# Designing a minibinder against a DUF3168 domain-containing protein

The target is a DUF3168 domain-containing protein.

Target sequence: MQNAKDTFYTTLRDRLAAVNPARTIVVRGVTRPAVLVEENELPSDAVPVDAFRLRWVGLKADPNGAQPLVTMSCEIRYATDGNSGNGGMDRGRLLAGMDAELASAVSEHPRSAVKMSYSAAPPVAMGTNVFWGDVAFSAAATTGERLERVATVEVFCYQEAGEL

Starting minibinder: MSEKLRKLRNKAFDRYLEDIGDISHIGYLDSLIESVEGEVDNYSDEEIDKEVDKIIEEVKEYIKKQEQ

Backbone model:
Amino acid sequence: MQNAKDTFYTTLRDRLAAVNPARTIVVRGVTRPAVLVEENELPSDAVPVDAFRLRWVGLKADPNGAQPLVTMSCEIRYATDGNSGNGGMDRGRLLAGMDAELASAVSEHPRSAVKMSYSAAPPVAMGTNVFWGDVAFSAAATTGERLERVATVEVFCYQEAGEL
Amino acid sequence: MSEKLRKLRNKAFDRYLEDIGDISHIGYLDSLIESVEGEVDNYSDEEIDKEVDKIIEEVKEYIKKQEQ
Repeated sequence: MQNAKDTFYTTLRDRLAAVNPARTIVVRGVTRPAVLVEENELPSDAVPVDAFRLRWVGLKADPNGAQPLVTMSCEIRYATDGNSGNGGMDRGRLLAGMDAELASAVSEHPRSAVKMSYSAAPPVAMGTNVFWGDVAFSAAATTGERLERVATVEVFCYQEAGEL
Repeated sequence: MSEKLRKLRNKAFDRYLEDIGDISHIGYLDSLIESVEGEVDNYSDEEIDKEVDKIIEEVKEYIKKQEQ
């Protein structure tokens, strides 16, 4: 199911970059869209500031189908410290801005993408699509001076022959 | 998987997400798609579109009954 996770990540990353091209992060000297996947980054329990971090937290497959329908849960974690020049008093506004960016990217139709195999270069289309529901937002939480949120997107696709 | 089945699945799920959105019934949607797997290879593109419309309306009716 890694291809479906990579497909969703790539689609979300590209949509978020289109929504706010200025939201970038520098990782190992490279500037890129501020969208991270926990499994692809160095270990960190910290919620990233001014970036979105994806974490895959569940998988359920229908065991009885000839081509199982698989549902995967994606947590999307983000936070802000606010602007230091404003004493952090704008944290709520900045978090709400990130909420709006994420909602725009996830709710853009179609809420689907062609499942891609990234083991090929260039990536090749597989025979099925990846689909997802709308974003669900948890309550904001305060950790010290940081305001943070976890959003959840349910992602689903059919498992293809030979795909684990 | 046949090209016709793939086309029907993709259209049905896109329409589901557009019109309904709540993913709690995707299993029911899948069951309706399964009911036509044996026939779909004989469908024209127009018949696929009509079948998608029919499937989506059946899901909507199912949801309406659950709310009663």

Every structure here is a prediction, and every change in binding is computed from those modelled interfaces, not measured.

## 1. E34M

The starting minibinder serves as the first working design. Its Glu34, in helix 2, has no consistent contact with the target. With methionine there, the variant scores far below the working design and is set aside. Met34 finds no consistent partner either, so the contacts do not explain the drop.

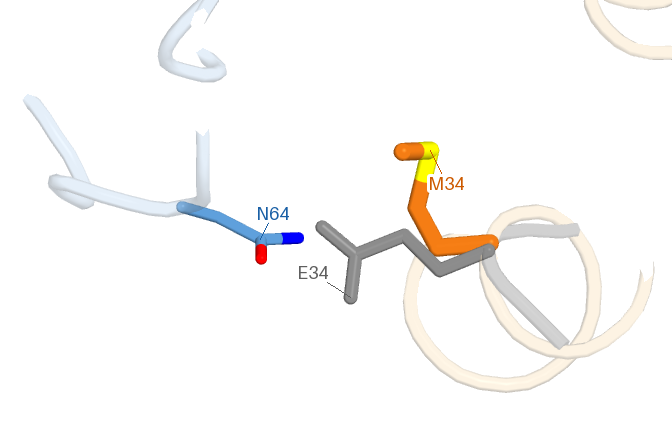
E34M near target Asn64, with the old side chain in gray, the new one in orange and target residues in blue. Here and below, any dashes link polar atoms that lie close in one sampled model; the text goes by what most predictions agree on, which may be fewer bonds.

## 2. D30Q

Binder Asp30, also in helix 2, lies against target Leu69 and Tyr158 and hydrogen-bonds to the tyrosine. Predicted binding is weaker with glutamine, so Asp30 stays. Gln30 keeps the same contacts and binder Met1 reaches target Gln67, but binder Ile26 loses touch with Leu69. The longer side chain may disturb how helix 2 rests on the target.

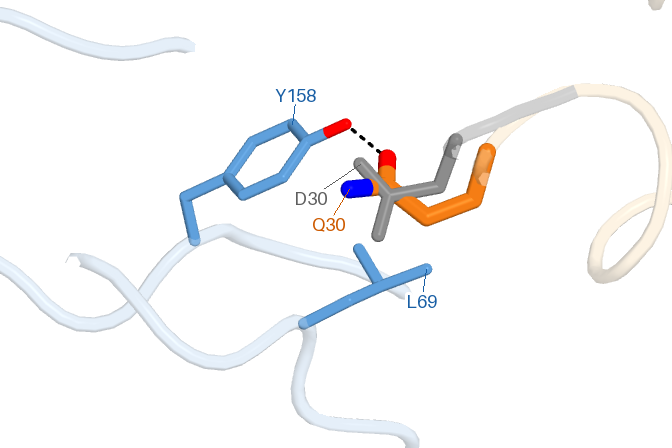
D30Q with target Leu69 and Tyr158.

## 3. F13Y

Binder Phe13, in helix 1, nestles among Leu69, Phe131, Phe156 and Tyr158 on the target's strands. The substitution is predicted to destabilize the complex severely and is dropped. The variant has no reliable placement on the target, so its contacts are unknown. Tyrosine adds only a hydroxyl, which probably lacks either room or a hydrogen-bond partner in this nonpolar patch.

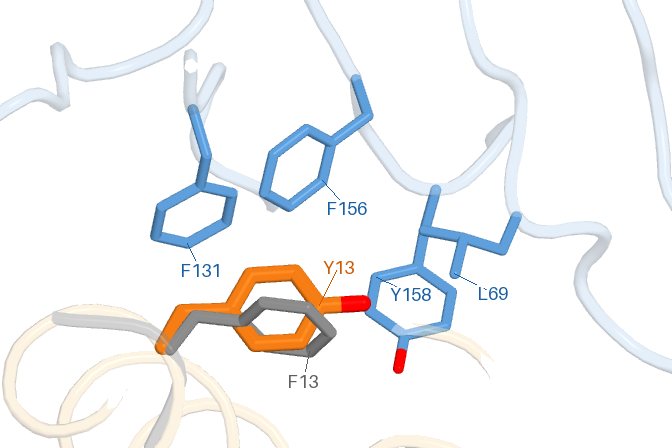
F13Y laid onto the earlier design's pose, with target Leu69, Phe131, Phe156 and Tyr158.

## 4. L17K

One helical turn along, binder Leu17 contacts target Arg111, Phe131 and Phe156, and its backbone hydrogen-bonds to Arg111. The lysine variant is far inferior by the score, and Leu17 is retained. Here too, the predicted binding position is uncertain. Lysine would bring a positive charge next to an arginine and nonpolar rings, a likely poor trade for leucine's branched hydrocarbon.

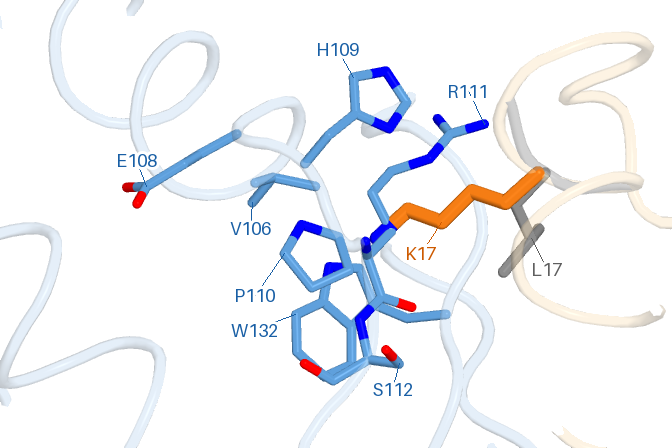
L17K placed on the earlier design's pose, with target residues including His109, Pro110, Arg111, Ser112 and Trp132.

## 5. I26W

From helix 2, binder Ile26 presses against target Leu69 and Phe156. Tryptophan makes predicted binding much weaker and is not kept. No trustworthy arrangement of the complex emerges. Both residues are hydrophobic, so the likely trouble is shape: the broad, rigid indole may not fit where the compact isoleucine does.

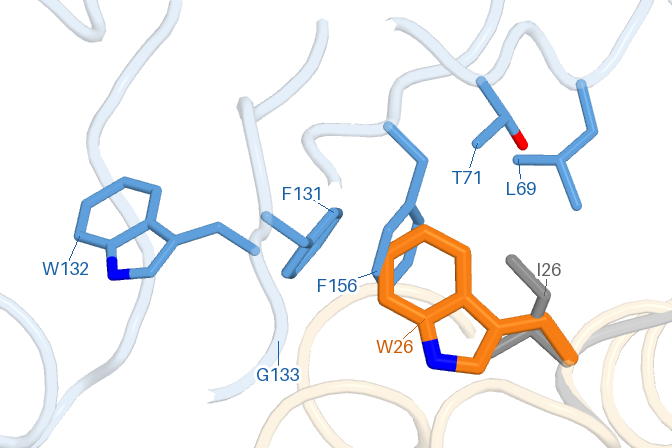
I26W overlaid on the earlier design's pose, with target residues including Leu69, Thr71, Phe131 and Phe156.

## 6. R6H

Binder Arg6, early in helix 1, hydrogen-bonds to the backbone of Gly127 in a target loop. The histidine variant scores above the working design and replaces it. His6 gives up that bond and rests against Gly127 and Thr128, while binder Asn10 gains a hydrogen bond to the backbone of target Asn129. A compact ring may let the helix settle against this loop more closely than a long, flexible arginine does.

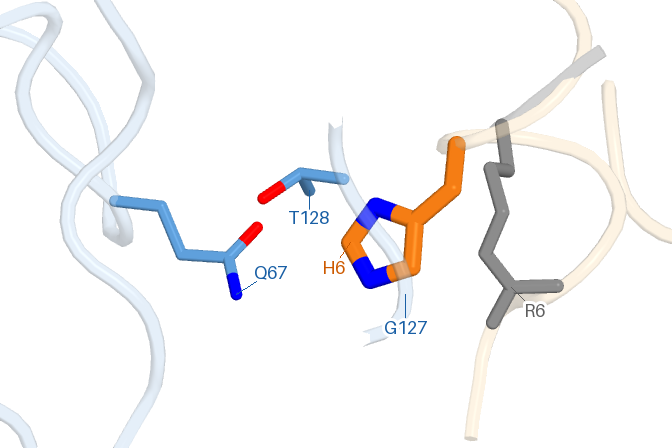
R6H with target Gln67, Gly127 and Thr128.

## 7. G27A

Binder Gly27, in helix 2, makes no lasting contact with the target. With alanine, the score is about level with that of the working design, so Gly27 remains. Ala27 just grazes target Asp62. Elsewhere, binder His6 gains a hydrogen bond to the backbone of target Gly127, and binder Asn10 loses its bond to target Asn129. Alanine generally suits helices better than glycine, but a methyl at this edge seems to add little.

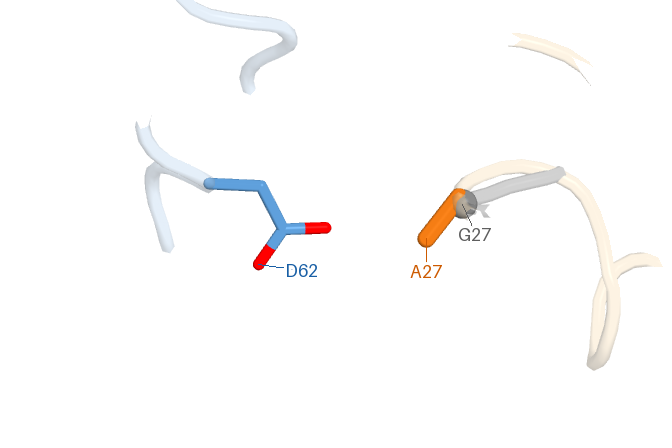
G27A beside target Asp62.

## 8. G21K

Binder Gly21, in the loop between helices 1 and 2, hydrogen-bonds through its backbone to target Arg111. Lysine is predicted to destabilize the complex and is discarded. The Arg111 bond disappears and Lys21 only brushes target Asp134, although binder His6 again bonds to target Gly127. Glycine may allow a backbone shape that lysine adopts poorly, and a positive charge near Arg111 could add to the cost.

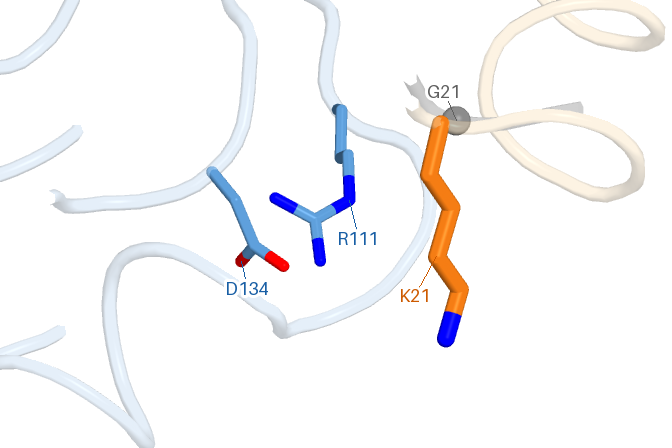
G21K with target Arg111 and Asp134.

## 9. E34M

This substitution is now made on the design carrying R6H, where binder Glu34 hydrogen-bonds to the backbone of target Gly65. The variant is far inferior by the score, so Glu34 stays. Met34 has no stable contact, and its side chain cannot replace that bond. The lost bond is unlikely to be the whole reason, because the drop is also large in trial 1, where Glu34 has no regular partner.

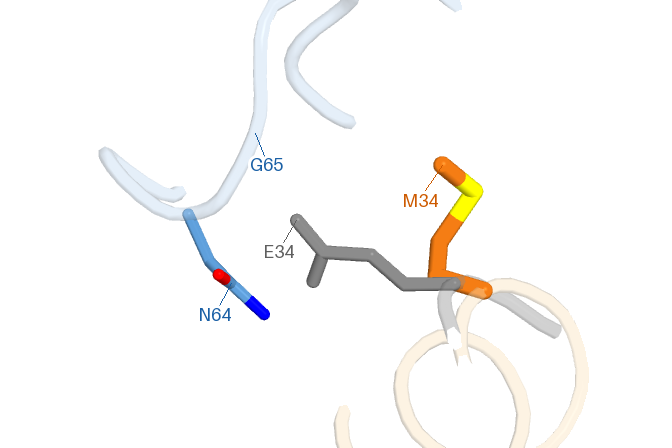
E34M with target Asn64 and Gly65.

## 10. I26M

Binder Ile26 still touches both Leu69 and Phe156 on the target. Methionine scores below the working design and is not adopted. Met26 keeps Phe156 but loses Leu69, while binder Asn10 adds a hydrogen bond to the backbone of target Gly127 and a contact with Thr128. Taken with the tryptophan result, this suggests that hydrophobicity is not enough and that isoleucine's branched shape helps it span both partners.

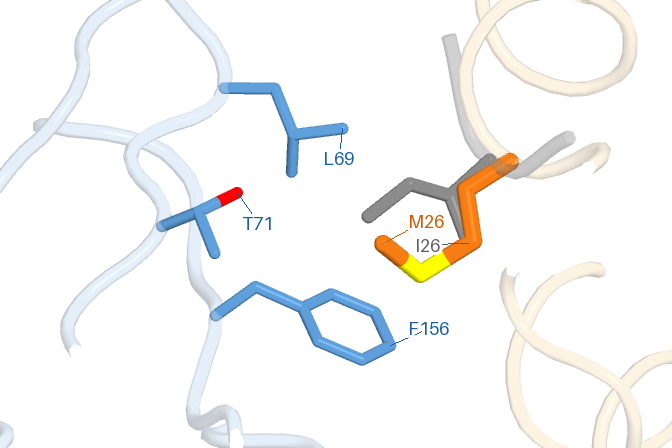
I26M with target Leu69, Thr71 and Phe156.

## 11. N10Q

Binder Asn10, in helix 1, sits against target Asn129 and hydrogen-bonds to its backbone. With glutamine, predicted binding is weaker, and Asn10 is kept. Gln10 still touches Asn129 but loses the bond. Binder Met1 now meets target Gly127 and Thr128, and binder His6 bonds to the Gly127 backbone. The extra methylene may put the amide out of register, though trial 7 shows that this bond can lapse without a clear penalty.

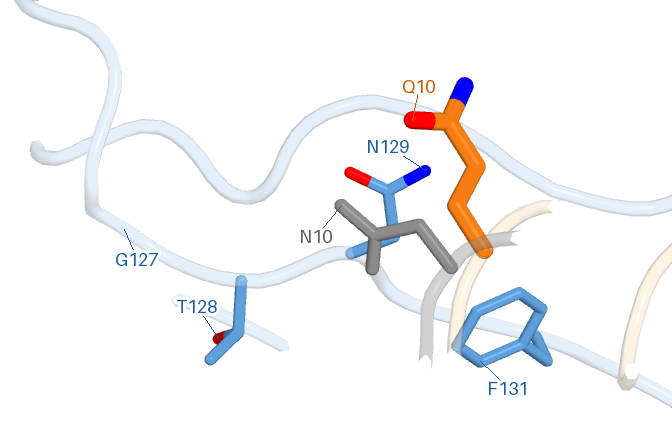
N10Q with target Gly127, Thr128, Asn129 and Phe131.

## 12. R9I

Binder Arg9, in helix 1, hydrogen-bonds to target Gln67 and leans on Tyr158. Isoleucine is predicted to stabilize the complex, and the working design becomes R6H+R9I. Ile9 forfeits the Gln67 bond but touches Thr128 as well as Tyr158. Binder Asn10 adds a hydrogen bond to the backbone of target Gly127 and a contact with Thr128, and binder Ile23 reaches target Phe156. A compact nonpolar side chain probably fills this space better than arginine, extending the hydrophobic face around binder Phe13.

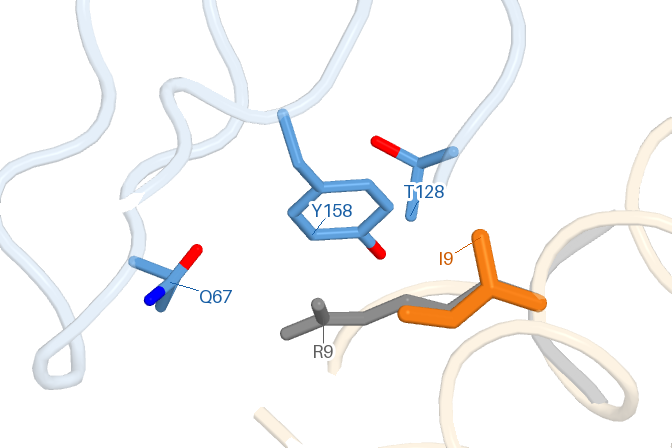
R9I with target Gln67, Thr128 and Tyr158.

## 13. D14A

Binder Asp14, in helix 1, hydrogen-bonds to target Ser112. The alanine variant is inferior by the score and is left behind. Ala14 no longer reaches Ser112 and makes only a glancing contact with target Phe131. A methyl group is probably too small to cover this part of the surface.

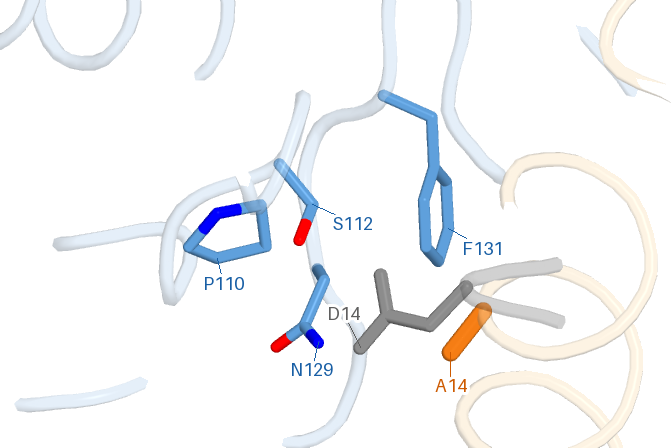
D14A with target Pro110, Ser112, Asn129 and Phe131.

## 14. N10I

Binder Asn10 now hydrogen-bonds to the backbones of target Gly127 and Asn129 and lies against Thr128 and Asn129. Isoleucine scores far below the working design, so Asn10 stays. Ile10 retains only the Asn129 contact.

The binder's neighbouring residues shift too. Ile9 trades target Thr128 for Phe131, Phe13 loses target Phe156, and Leu17 stops resting against target Arg111, while Met1 reaches target Thr128 and His6 bonds to target Asn129. Isoleucine's side chain cannot hydrogen-bond, and its branching may unseat helix 1. Together with the glutamine result, this points to a need for a short polar side chain.

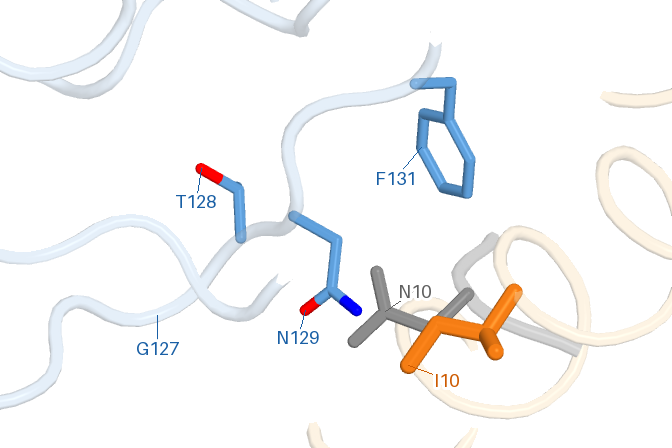
N10I with target Gly127, Thr128, Asn129 and Phe131.

## 15. D14I

Binder Asp14 again starts with its hydrogen bond to target Ser112. Predicted binding is essentially unchanged with isoleucine, and the working design keeps Asp14. Ile14 rests against Ser112 without bonding to it. Since alanine falls short and isoleucine does not, reaching Ser112 seems to matter more than whether the contact is polar.

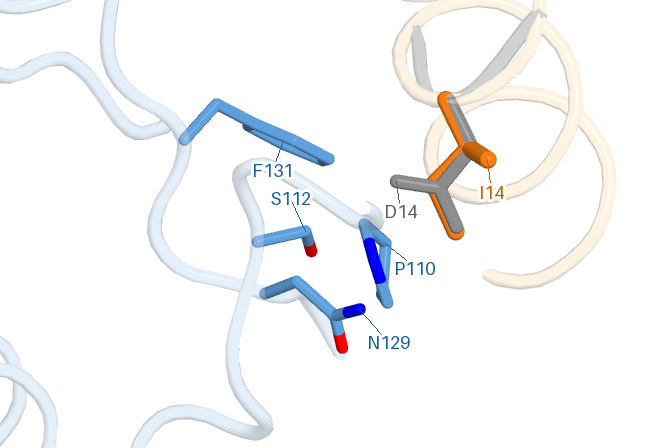
D14I with target Pro110, Ser112, Asn129 and Phe131.

## 16. I26Y

Binder Ile26 continues to bridge target Leu69 and Phe156. The substitution is predicted to destabilize the complex and is not carried forward. Tyr26 keeps both partners and also touches and hydrogen-bonds to target Thr71, but binder Ile23 loses its contact with Phe156. The ring may crowd its neighbour and cost more than the new bond returns. As with tryptophan and methionine, a side chain longer than isoleucine appears to fit less well.

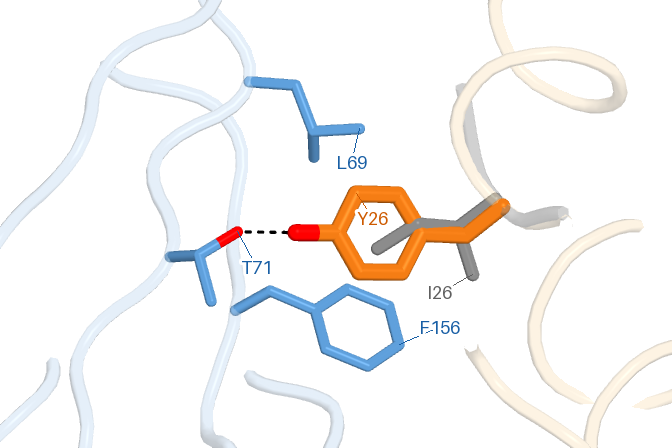
I26Y with target Leu69, Thr71 and Phe156.

## The best design

The best design is R6H+R9I. It scores far above the starting minibinder, and its interface is predicted with confidence.

Final sequence: MSEKLHKLINKAFDRYLEDIGDISHIGYLDSLIESVEGEVDNYSDEEIDKEVDKIIEEVKEYIKKQEQ

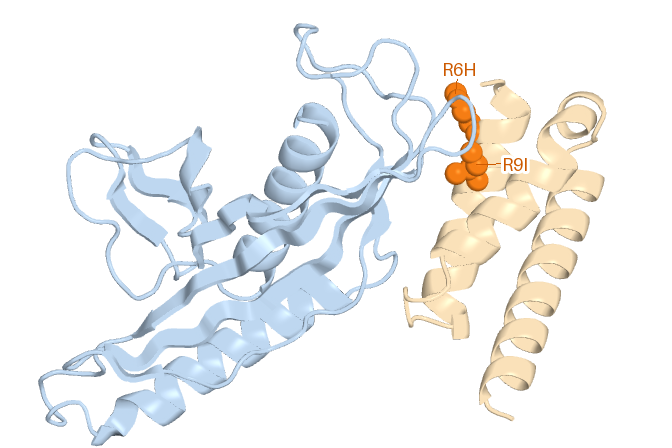
The whole final complex, with the target in pale blue, the binder in pale orange and the substituted His6 and Ile9 side chains as orange spheres.

## What the target wants from a binder

The predictions favor a closely fitted hydrophobic face over target Leu69, Phe131, Phe156 and Tyr158. Binder Phe13 is its centre, supported by the branched aliphatic side chains of Ile9, Leu17, Ile23 and Ile26. Along target Gly127 to Asn129, they favor a compact histidine at binder position 6 and a short amide at position 10 that can bond to the target's backbone.

At the edges, binder position 14 appears to need enough reach to meet target Ser112, which aspartate and isoleucine both provide. Glycine is preferred to lysine at 21, and aspartate to glutamine at 30, even though Asp30 ends up near the like charge of target Asp62. Glutamate is strongly preferred to methionine at 34, for reasons the contacts leave unclear, while 27 accepts glycine or alanine.

The predictions argue against a hydroxyl on the ring at binder position 13, a positive charge at 17, longer or bulkier side chains at 26, and a longer or nonpolar one at 10. They also caution against judging by hydrogen bonds alone: both retained substitutions exchange an arginine's hydrogen bond for packing by a smaller side chain.